# Reading the bS6 strand with a nanobody

One valine gives this site its character. It lies in a β-strand of the target, and in the starting model it is touched by more of the binder's side chains than any other target residue. The target is the small ribosomal subunit protein bS6 from Spirochaetales, and the binder is a nanobody (VHH) of 115 residues.

Target sequence: MRLYELVCAFRVQEGRDAAGIEAVKQILSDAEAVITSEDDMGDREFAYEVKKETRGRYRLFTVQLNQEKLPGIEEALKLHSEVLRFLFVLKEK
Starting binder sequence: QVQLVESGGGLVQAGGSLRLSCAASGFTISNKTIYWYRQAPGKEREWVAAILSGSGRTEYADSVKGRFTISRDNAKNTVYLQMNSLKPEDTAVYYCYVIVGGSYWGQGTQVTVSA

A model of the two together, with the target as the first chain:
């Protein structure tokens, strides 16, 4: 298991970020990842439109996961309509 | 219906021990990662420990590693947190947590560690 930071951007309208957050958590849980913390990072505008949105609500997930599971997680996140953007950063040590 | 019920909290002197229980219903604990979190007064909820689905691999926050042990009894559908060498900074409400088609928290159990 290695420690990662996962930054996700979600849809802002009508509290839709809650649906995105739960989807990310379920995707991570299905991959046997351990979510060790979450932080609200606020709303930001994109330089250009992403999935018909011009801004997103950002959240940081700190997760322990097996790196072999990462491709499957990334595919699921990319395909999910409630997840506008995501970025994994390895937190070695 | 998914439900988590914590118990075993109480008042204990520094250096003492407590064992918390998390009784689960509405799902099978061996199929899901079960977490313990805690929230001290005026602080954000923080992760403490987890026991992974299947193998039962355990993970701990650095602040509790070596002092706390998470375990499960699949026959009783119950997860435990054995807390040893307790310190005043361990004072918090302890929650168990699971993701099963949604996020579910228990009601919490208070742990108070006096100097």
């Amino acid at each position: 298991m290695r420690l990662y930071e996962l930054v996700c951007a979600f849809r802002v309208q009508e509290g839709r970020d809650a649906a995105g957050i739960e989807a990310v958590k379920q995707i991570l849980s299905d991959a046997e990842a351990v979510i060790t913390s979450e932080d609200d990072m606020g709303d930001r505008e994109f330089a250009y439109e992403v999935k018909k949105e011009t801004r997103g609500r950002y959240r940081l997930f700190t997760v322990q996961l097996n790196q072999e599971k990462l491709p499957g997680i990334e595919e699921a996140l990319k395909l999910h309509s409630e997840v506008l953007r995501f970025l994994f950063v390895l937190k070695e040590k | 219906q998914v439900q988590l019920v914590e118990s075993g909290g109480g008042l204990v002197q520094a250096g003492g021990s407590l064992r918390l229980s998390c009784a689960a219903s509405g799902f099978t604990i061996s199929n899901k990662t079960i977490y313990w979190y805690r929230q001290a007064p005026g602080k954000e909820r923080e992760w403490v420990a987890a026991i992974l689905s299947g193998s039962g691999r355990t993970e701990y926050a650095d602040s509790v590693k070596g002092r706390f042990t998470i375990s499960r009894d699949n026959a009783k559908n119950t997860v435990y947190l054995q807390m040893n060498s307790l310190k005043p900074e361990d004072t918090a409400v302890y929650y168990c947590y699971v993701i099963v088609g949604g996020s579910y928290w228990g009601q919490g159990t208070q742990v108070t560690v006096s100097a």

Both chains are numbered sequentially, so the nanobody numbers follow no antibody scheme. The valine is the target's Val34, with Ile35 and Thr36 beside it in the strand. A helix carrying Glu22, Lys25, Gln26 and Ser29 forms the polar side of the site, and Met1, Glu32 and Ala33 add loop contacts.

In the starting model, the binder's Tyr35, Trp47, Ala50 and Leu52 cover Val34, while the side chains of Tyr35 and Tyr37 hydrogen-bond to the strand's backbone. CDR3 lies along the helix: Tyr97 hydrogen-bonds to Lys25, Ile99 rests on Lys25, Gln26 and Ser29, Gly101 bonds to Gln26 through its backbone, and Ser103 bonds to Glu22.

Nothing here is measured: a model predicts each structure, and its confidence in the interface decides whether a swap counts as helping. Each candidate is compared with the parent sequence, meaning the best design so far.

## CDR1 and CDR3 at the acidic edge

Here K32R + G102R is examined, one swap in CDR1 and one in CDR3. Binding to the target is predicted to be enhanced by it, so both swaps are carried forward. Lys32 has no steady partner, whereas Arg32 forms a salt bridge with the target's Asp30. Arg102, like the glycine before it, only grazes Glu22 and Gln26. The new salt bridge is the likelier source of the gain, but the swaps are not separated.

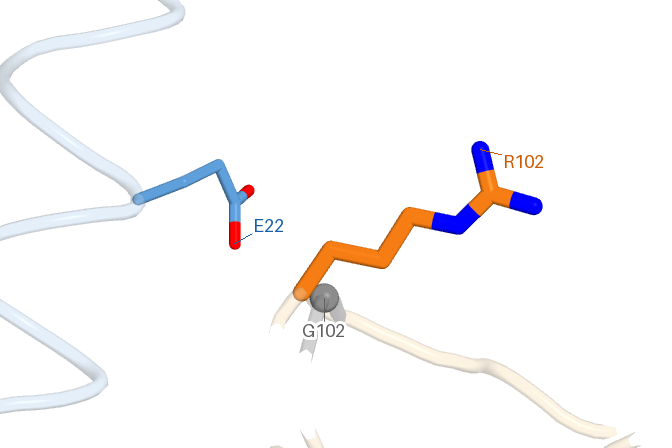
Close-up of G102R near the target's Glu22, with the old side chain in gray, the new one in orange and the target residue in blue. Here and below, any dashes link polar atoms that lie close in one sampled model; some don't hold up in repeat predictions, and the text doesn't count them.

## CDR2 over Met1, Val34 and Gln64

In the I34M + S53G + E59T variant, the interaction with the target is predicted to be strengthened, and this becomes the parent sequence. Glu59 merely skims Met1, Val34 and Gln64; Thr59 rests on Val34 and Gln64 and hydrogen-bonds to Gln64. Leu52 gains contact with Met1 as Arg57 loses its own. There is a cost, since Ser53's hydrogen bond to Glu32 disappears with glycine. Residue 34 of the binder has no steady target contact before or after. Threonine, small and uncharged, plausibly suits this spot better than glutamate, though three swaps share the result.

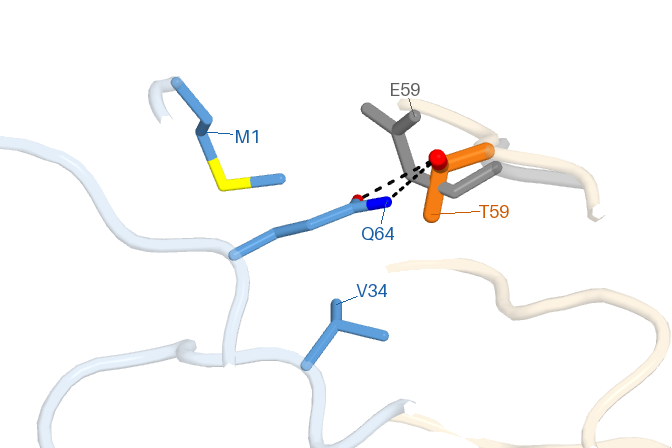
Close-up of E59T with the target's Met1, Val34 and Gln64.

The next candidate is S55N, also in CDR2. Binding-wise, it is predicted to be essentially unchanged, and the parent sequence stays. Neither serine nor asparagine reaches the target steadily, which fits the flat result.

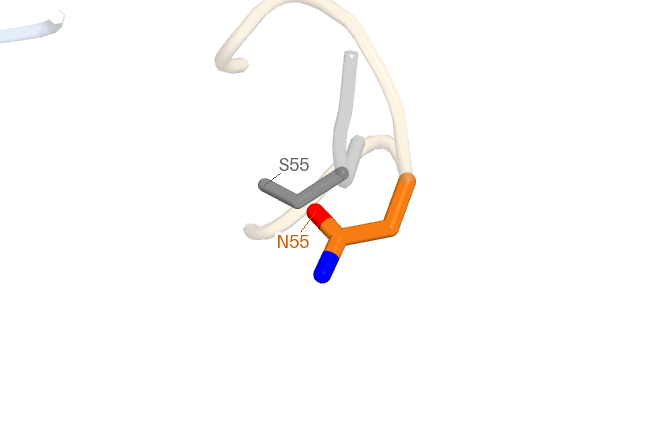
Close-up of S55N, with no target residue close enough to be drawn.

Here L52P + G53D + G101A is examined, spanning CDR2 and CDR3. Binding to the target is predicted to be greatly diminished by it, and the swaps are dropped. In the parent sequence Leu52 covers Met1 and Val34, Gly53 lies lightly against Glu32, and Gly101 bonds to Gln26 through its backbone. The model finds no placement of the variant it trusts, so its new contacts can't be read. One plausible contributor is Asp53, which would bring a negative charge towards Glu32.

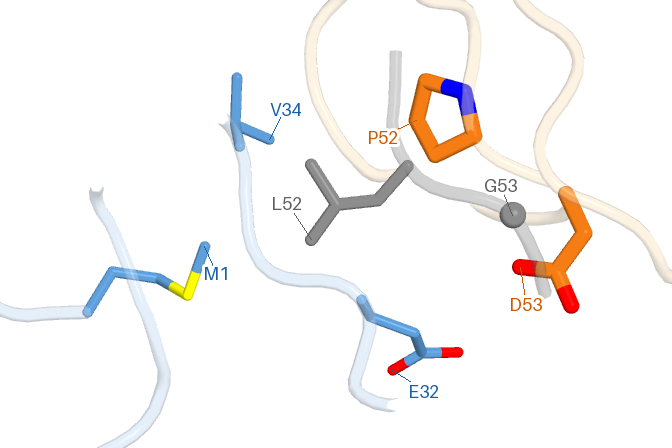
Close-up of L52P and G53D with the target's Met1, Glu32 and Val34.

## CDR3 along the helix

In the G53Y + I99L + R102S variant, the interaction with the target is predicted to be severely weakened, and the parent sequence stands. Gly53 and Arg102 make only light contacts, near Glu32 and near Glu22 and Gln26, while Ile99 rests firmly on Lys25, Gln26 and Ser29. No reliable pose emerges for the variant. A bulky tyrosine in place of glycine may be hard to fit beside Glu32, but any of the three swaps could be responsible.

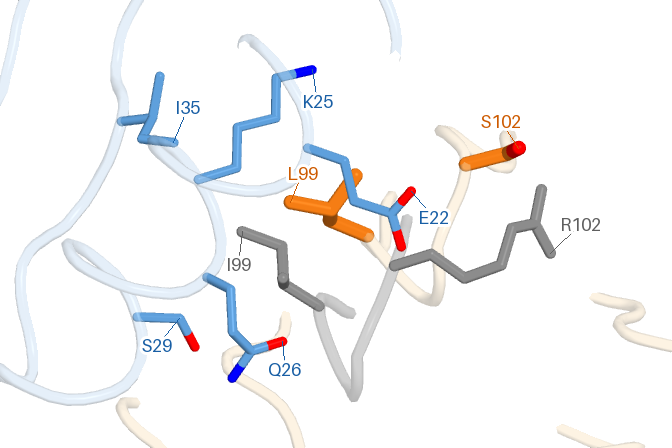
Close-up of I99L and R102S with the target's Glu22, Lys25, Gln26, Ser29 and Ile35.

Next comes S103T, a lone swap at the CDR3 residue facing Glu22. Binding-wise, the variant is predicted to be impaired, so serine stays. Thr103 keeps both hydrogen bonds to Glu22, one from its backbone and one from its side chain, and even adds packing against that residue. The contacts therefore don't explain the loss. Threonine's extra methyl group may crowd the spot, but that is only an inference.

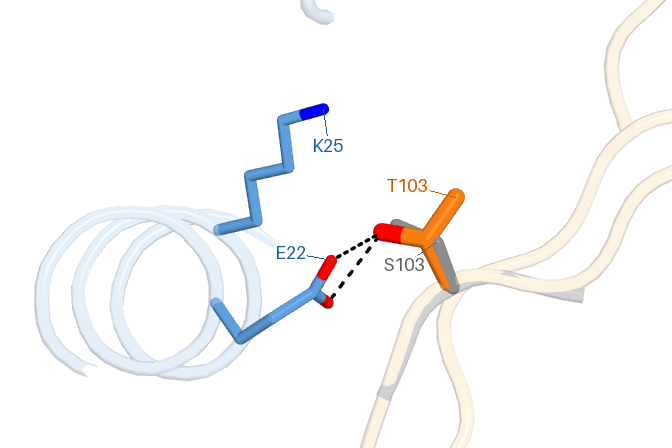
Close-up of S103T with the target's Glu22 and Lys25.

## The strand and the Met1 edge

Here Y35L + G54F + G101A is examined. Binding to the target is predicted to be greatly diminished by it, and none of the swaps is kept. Tyr35 packs on Val34 and Ile35, and its side chain hydrogen-bonds to the backbone of Ile35; Gly54 has no steady contact, and Gly101 holds Gln26. The model can't settle the variant on the target. Leucine could still offer a greasy surface but has no hydroxyl for the hydrogen bond, a likely part of the loss.

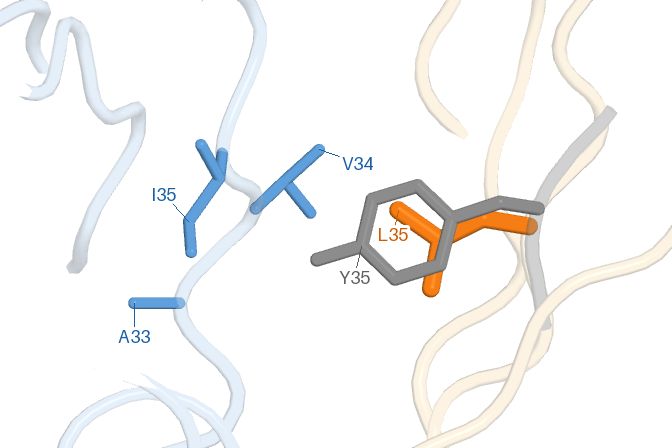
Close-up of Y35L with the target's Ala33, Val34 and Ile35.

In the R57Y + R102H variant, the interaction with the target is predicted to be severely weakened, so both arginines remain. Arg57 just reaches Met1, and Arg102 just reaches Glu22 and Gln26. With contacts this light in the parent sequence and no dependable pose for the variant, the size of the drop goes unexplained.

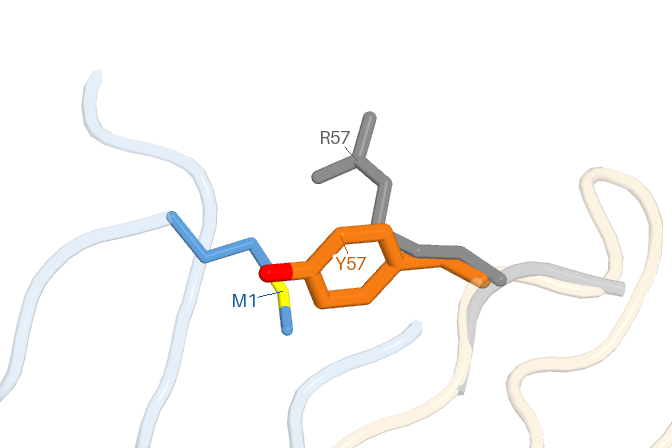
Close-up of R57Y near the target's Met1, with the variant laid onto the earlier design's pose.

The candidate L52Y + I99V changes one greasy residue in CDR2 and one in CDR3. Binding-wise, it is predicted to be far worse, and the parent sequence is retained. This time there is a pose to read. Tyr52 touches Met1, Glu32 and Val34, and Val99 still covers Lys25, Gln26 and Ser29. What disappears is the hydrogen bond from Tyr97, itself unaltered, to Lys25. That loss may contribute, but it seems small for so large a fall.

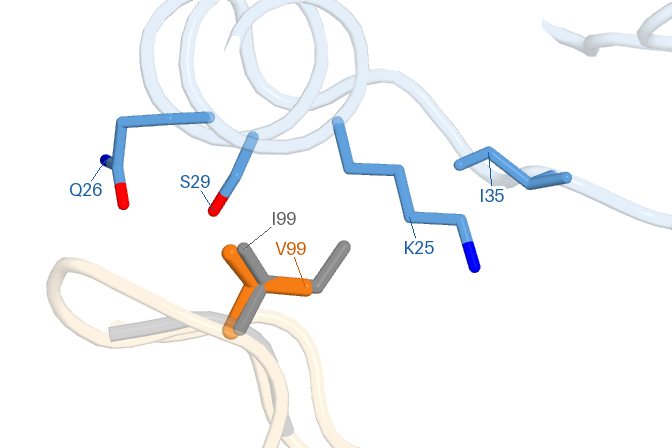
Close-up of I99V with the target's Lys25, Gln26, Ser29 and Ile35.

Here R57L + G101D is examined. Binding to the target is predicted to be greatly diminished by it, and both swaps are set aside. Arg57 has only its faint contact with Met1, whereas Gly101 makes a backbone hydrogen bond to Gln26. The variant has no trustworthy pose. Aspartate adds a charged side chain where glycine has none, which may disturb that close approach, though R57L is not ruled out.

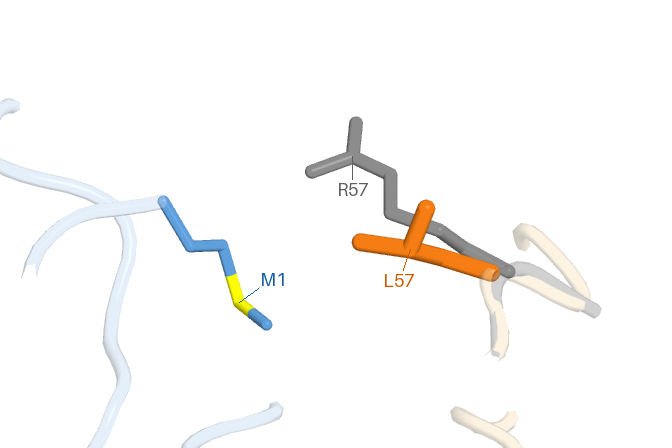
Close-up of R57L near the target's Met1, with the variant laid onto the earlier design's pose.

## CDR1 beside Glu32

In the T33V variant, the interaction with the target is predicted to be strengthened, and Val33 joins the parent sequence. Thr33 only skirts Val34; Val33 packs against Glu32. Because this swap is tested alone, the gain belongs to it. Valine's nonpolar surface probably rests against the carbon-rich part of the glutamate side chain.

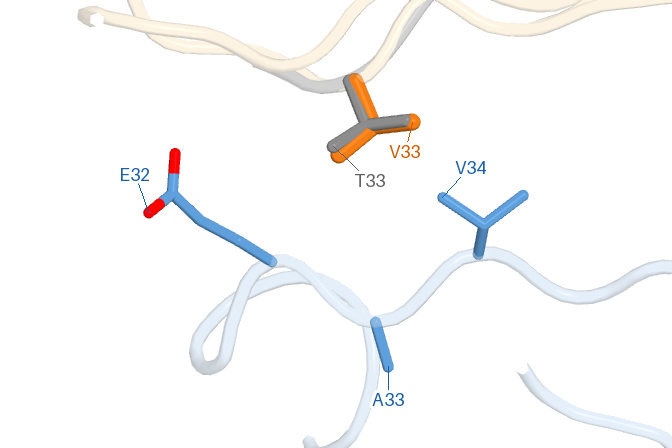
Close-up of T33V with the target's Glu32, Ala33 and Val34.

Next is Y35K + G101Y. Binding-wise, the variant is predicted to be far worse, and it is not carried forward. It replaces Tyr35, with its contacts to Val34 and Ile35, and Gly101, with its bond to Gln26. No convincing pose results. Lysine lacks the aromatic ring and brings a charge to a greasy strand, a plausible cause, while the large tyrosine at 101 is another.

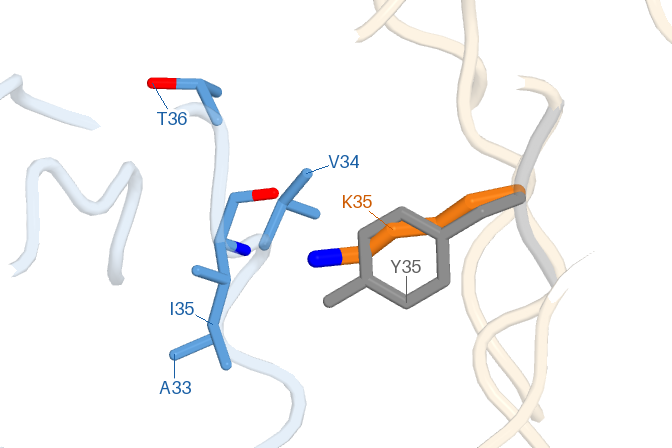
Close-up of Y35K with the target's Ala33, Val34, Ile35 and Thr36, with the variant laid onto the earlier design's pose.

Here R57N is examined by itself. Binding to the target is predicted to be all but unaffected by it, and the parent sequence keeps Arg57. The arginine's slight touch on Met1 vanishes with the shorter asparagine, which suggests that this touch contributes little.

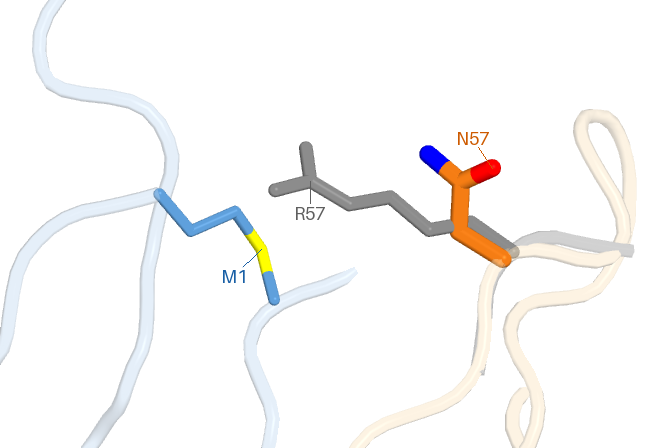
Close-up of R57N with the target's Met1.

In the V33T + M34I + I99L variant, the interaction with the target is predicted to be severely weakened, so the parent sequence holds. Thr33 loses the packing on Glu32, Leu99 keeps Lys25 and Gln26 but loses Ser29, and Tyr97 no longer bonds to Lys25. Tyr35 gains a hydrogen bond to the backbone of Ala33, which evidently doesn't compensate. The drop looks larger than undoing T33V alone would suggest, so the other swaps, or the combination, probably matter too.

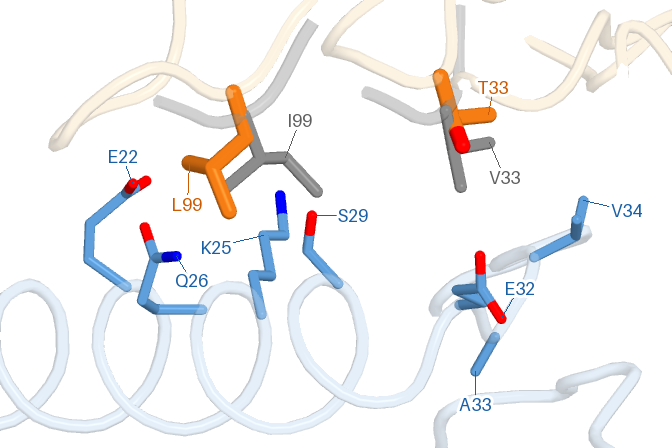
Close-up of I99L and V33T with the target's Glu22, Lys25, Gln26, Ser29, Glu32, Ala33 and Val34.

## CDR2 and CDR3 at either end of the site

The candidate L52F + S103E touches both loops. Binding-wise, it is predicted to be far worse, and neither swap is adopted. In the current parent sequence Leu52 packs on Met1 and Glu32, and Ser103 makes its two hydrogen bonds to Glu22. The variant yields no pose worth reading. Glu103 would set a negative charge against Glu22, a probable source of repulsion, but L52F can't be excluded.

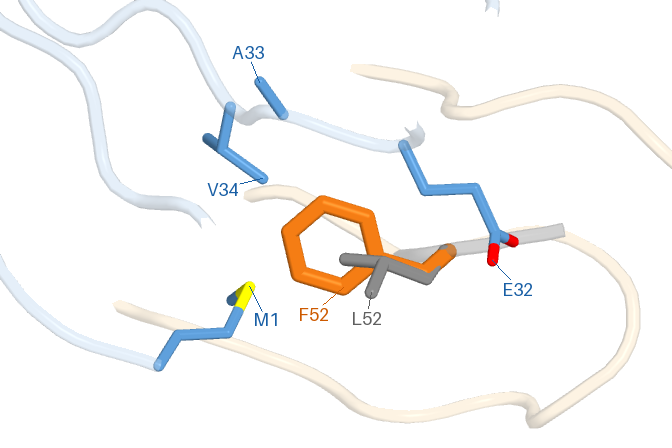
Close-up of L52F with the target's Met1, Glu32, Ala33 and Val34, with the variant laid onto the earlier design's pose.

Here T59D + Y97W + I99D is examined. Binding to the target is predicted to be greatly diminished by it, and the parent sequence remains. All three positions are in use: Thr59 on Val34 and Gln64, Tyr97 on Lys25, and Ile99 on Lys25, Gln26 and Ser29. The model offers no firm pose. Asp99 gives up the greasy surface of isoleucine, a plausible part of the loss.

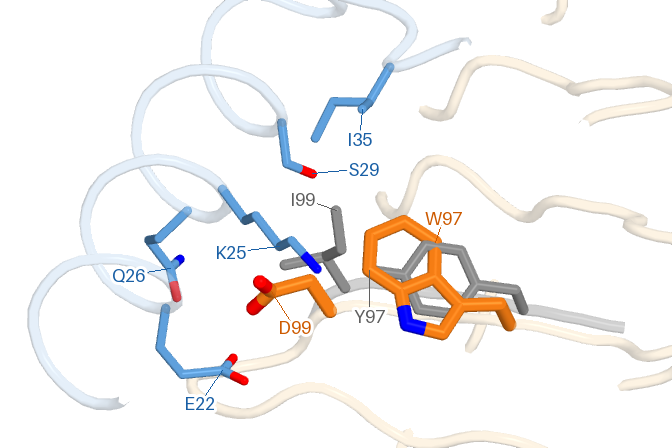
Close-up of I99D and Y97W with the target's Glu22, Lys25, Gln26, Ser29 and Ile35.

The best design overall is therefore the parent sequence that includes T33V. It differs from the start by K32R, T33V, I34M, S53G, E59T and G102R, and is predicted to bind far better than the start.

Best binder sequence: QVQLVESGGGLVQAGGSLRLSCAASGFTISNRVMYWYRQAPGKEREWVAAILGGSGRTTYADSVKGRFTISRDNAKNTVYLQMNSLKPEDTAVYYCYVIVGRSYWGQGTQVTVSA

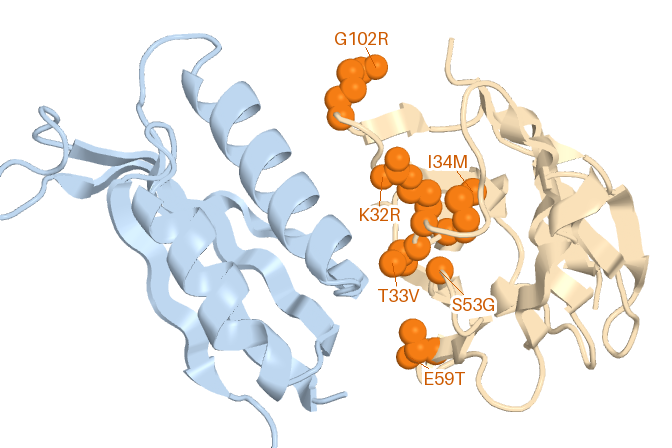
The whole final complex, with the target in pale blue, the binder in pale orange and the side chains that differ from the start shown as orange spheres.

## What this target wants from a binder

The predictions favor a greasy, partly aromatic face over the Val34 strand. Tyr35 supplies both packing and a hydrogen bond to the strand's backbone, and both replacements, leucine and lysine, come with large losses, though always in company. Tyr37, Trp47 and Ala50 also serve the strand but are never varied. Leucine looks best at 52, since proline, tyrosine and phenylalanine all appear in failing combinations.

Around this core, the predictions favor small or well-matched side chains: valine at 33, the clearest single gain, threonine at 59 to meet Gln64, and perhaps arginine at 32 to pair with Asp30. Glycine at 53 seems preferable to aspartate or tyrosine near Glu32.

Along the helix, they favor keeping Tyr97 for Lys25, isoleucine at 99, glycine at 101 and serine at 103. Only the serine has been tested alone, where even threonine is predicted to cost something. The main things to avoid are added negative charge near Glu22 and Glu32 and bulk at the glycines that approach the target. Positions 55 and 57 tolerate asparagine, so they are better places to adjust other properties than to seek affinity.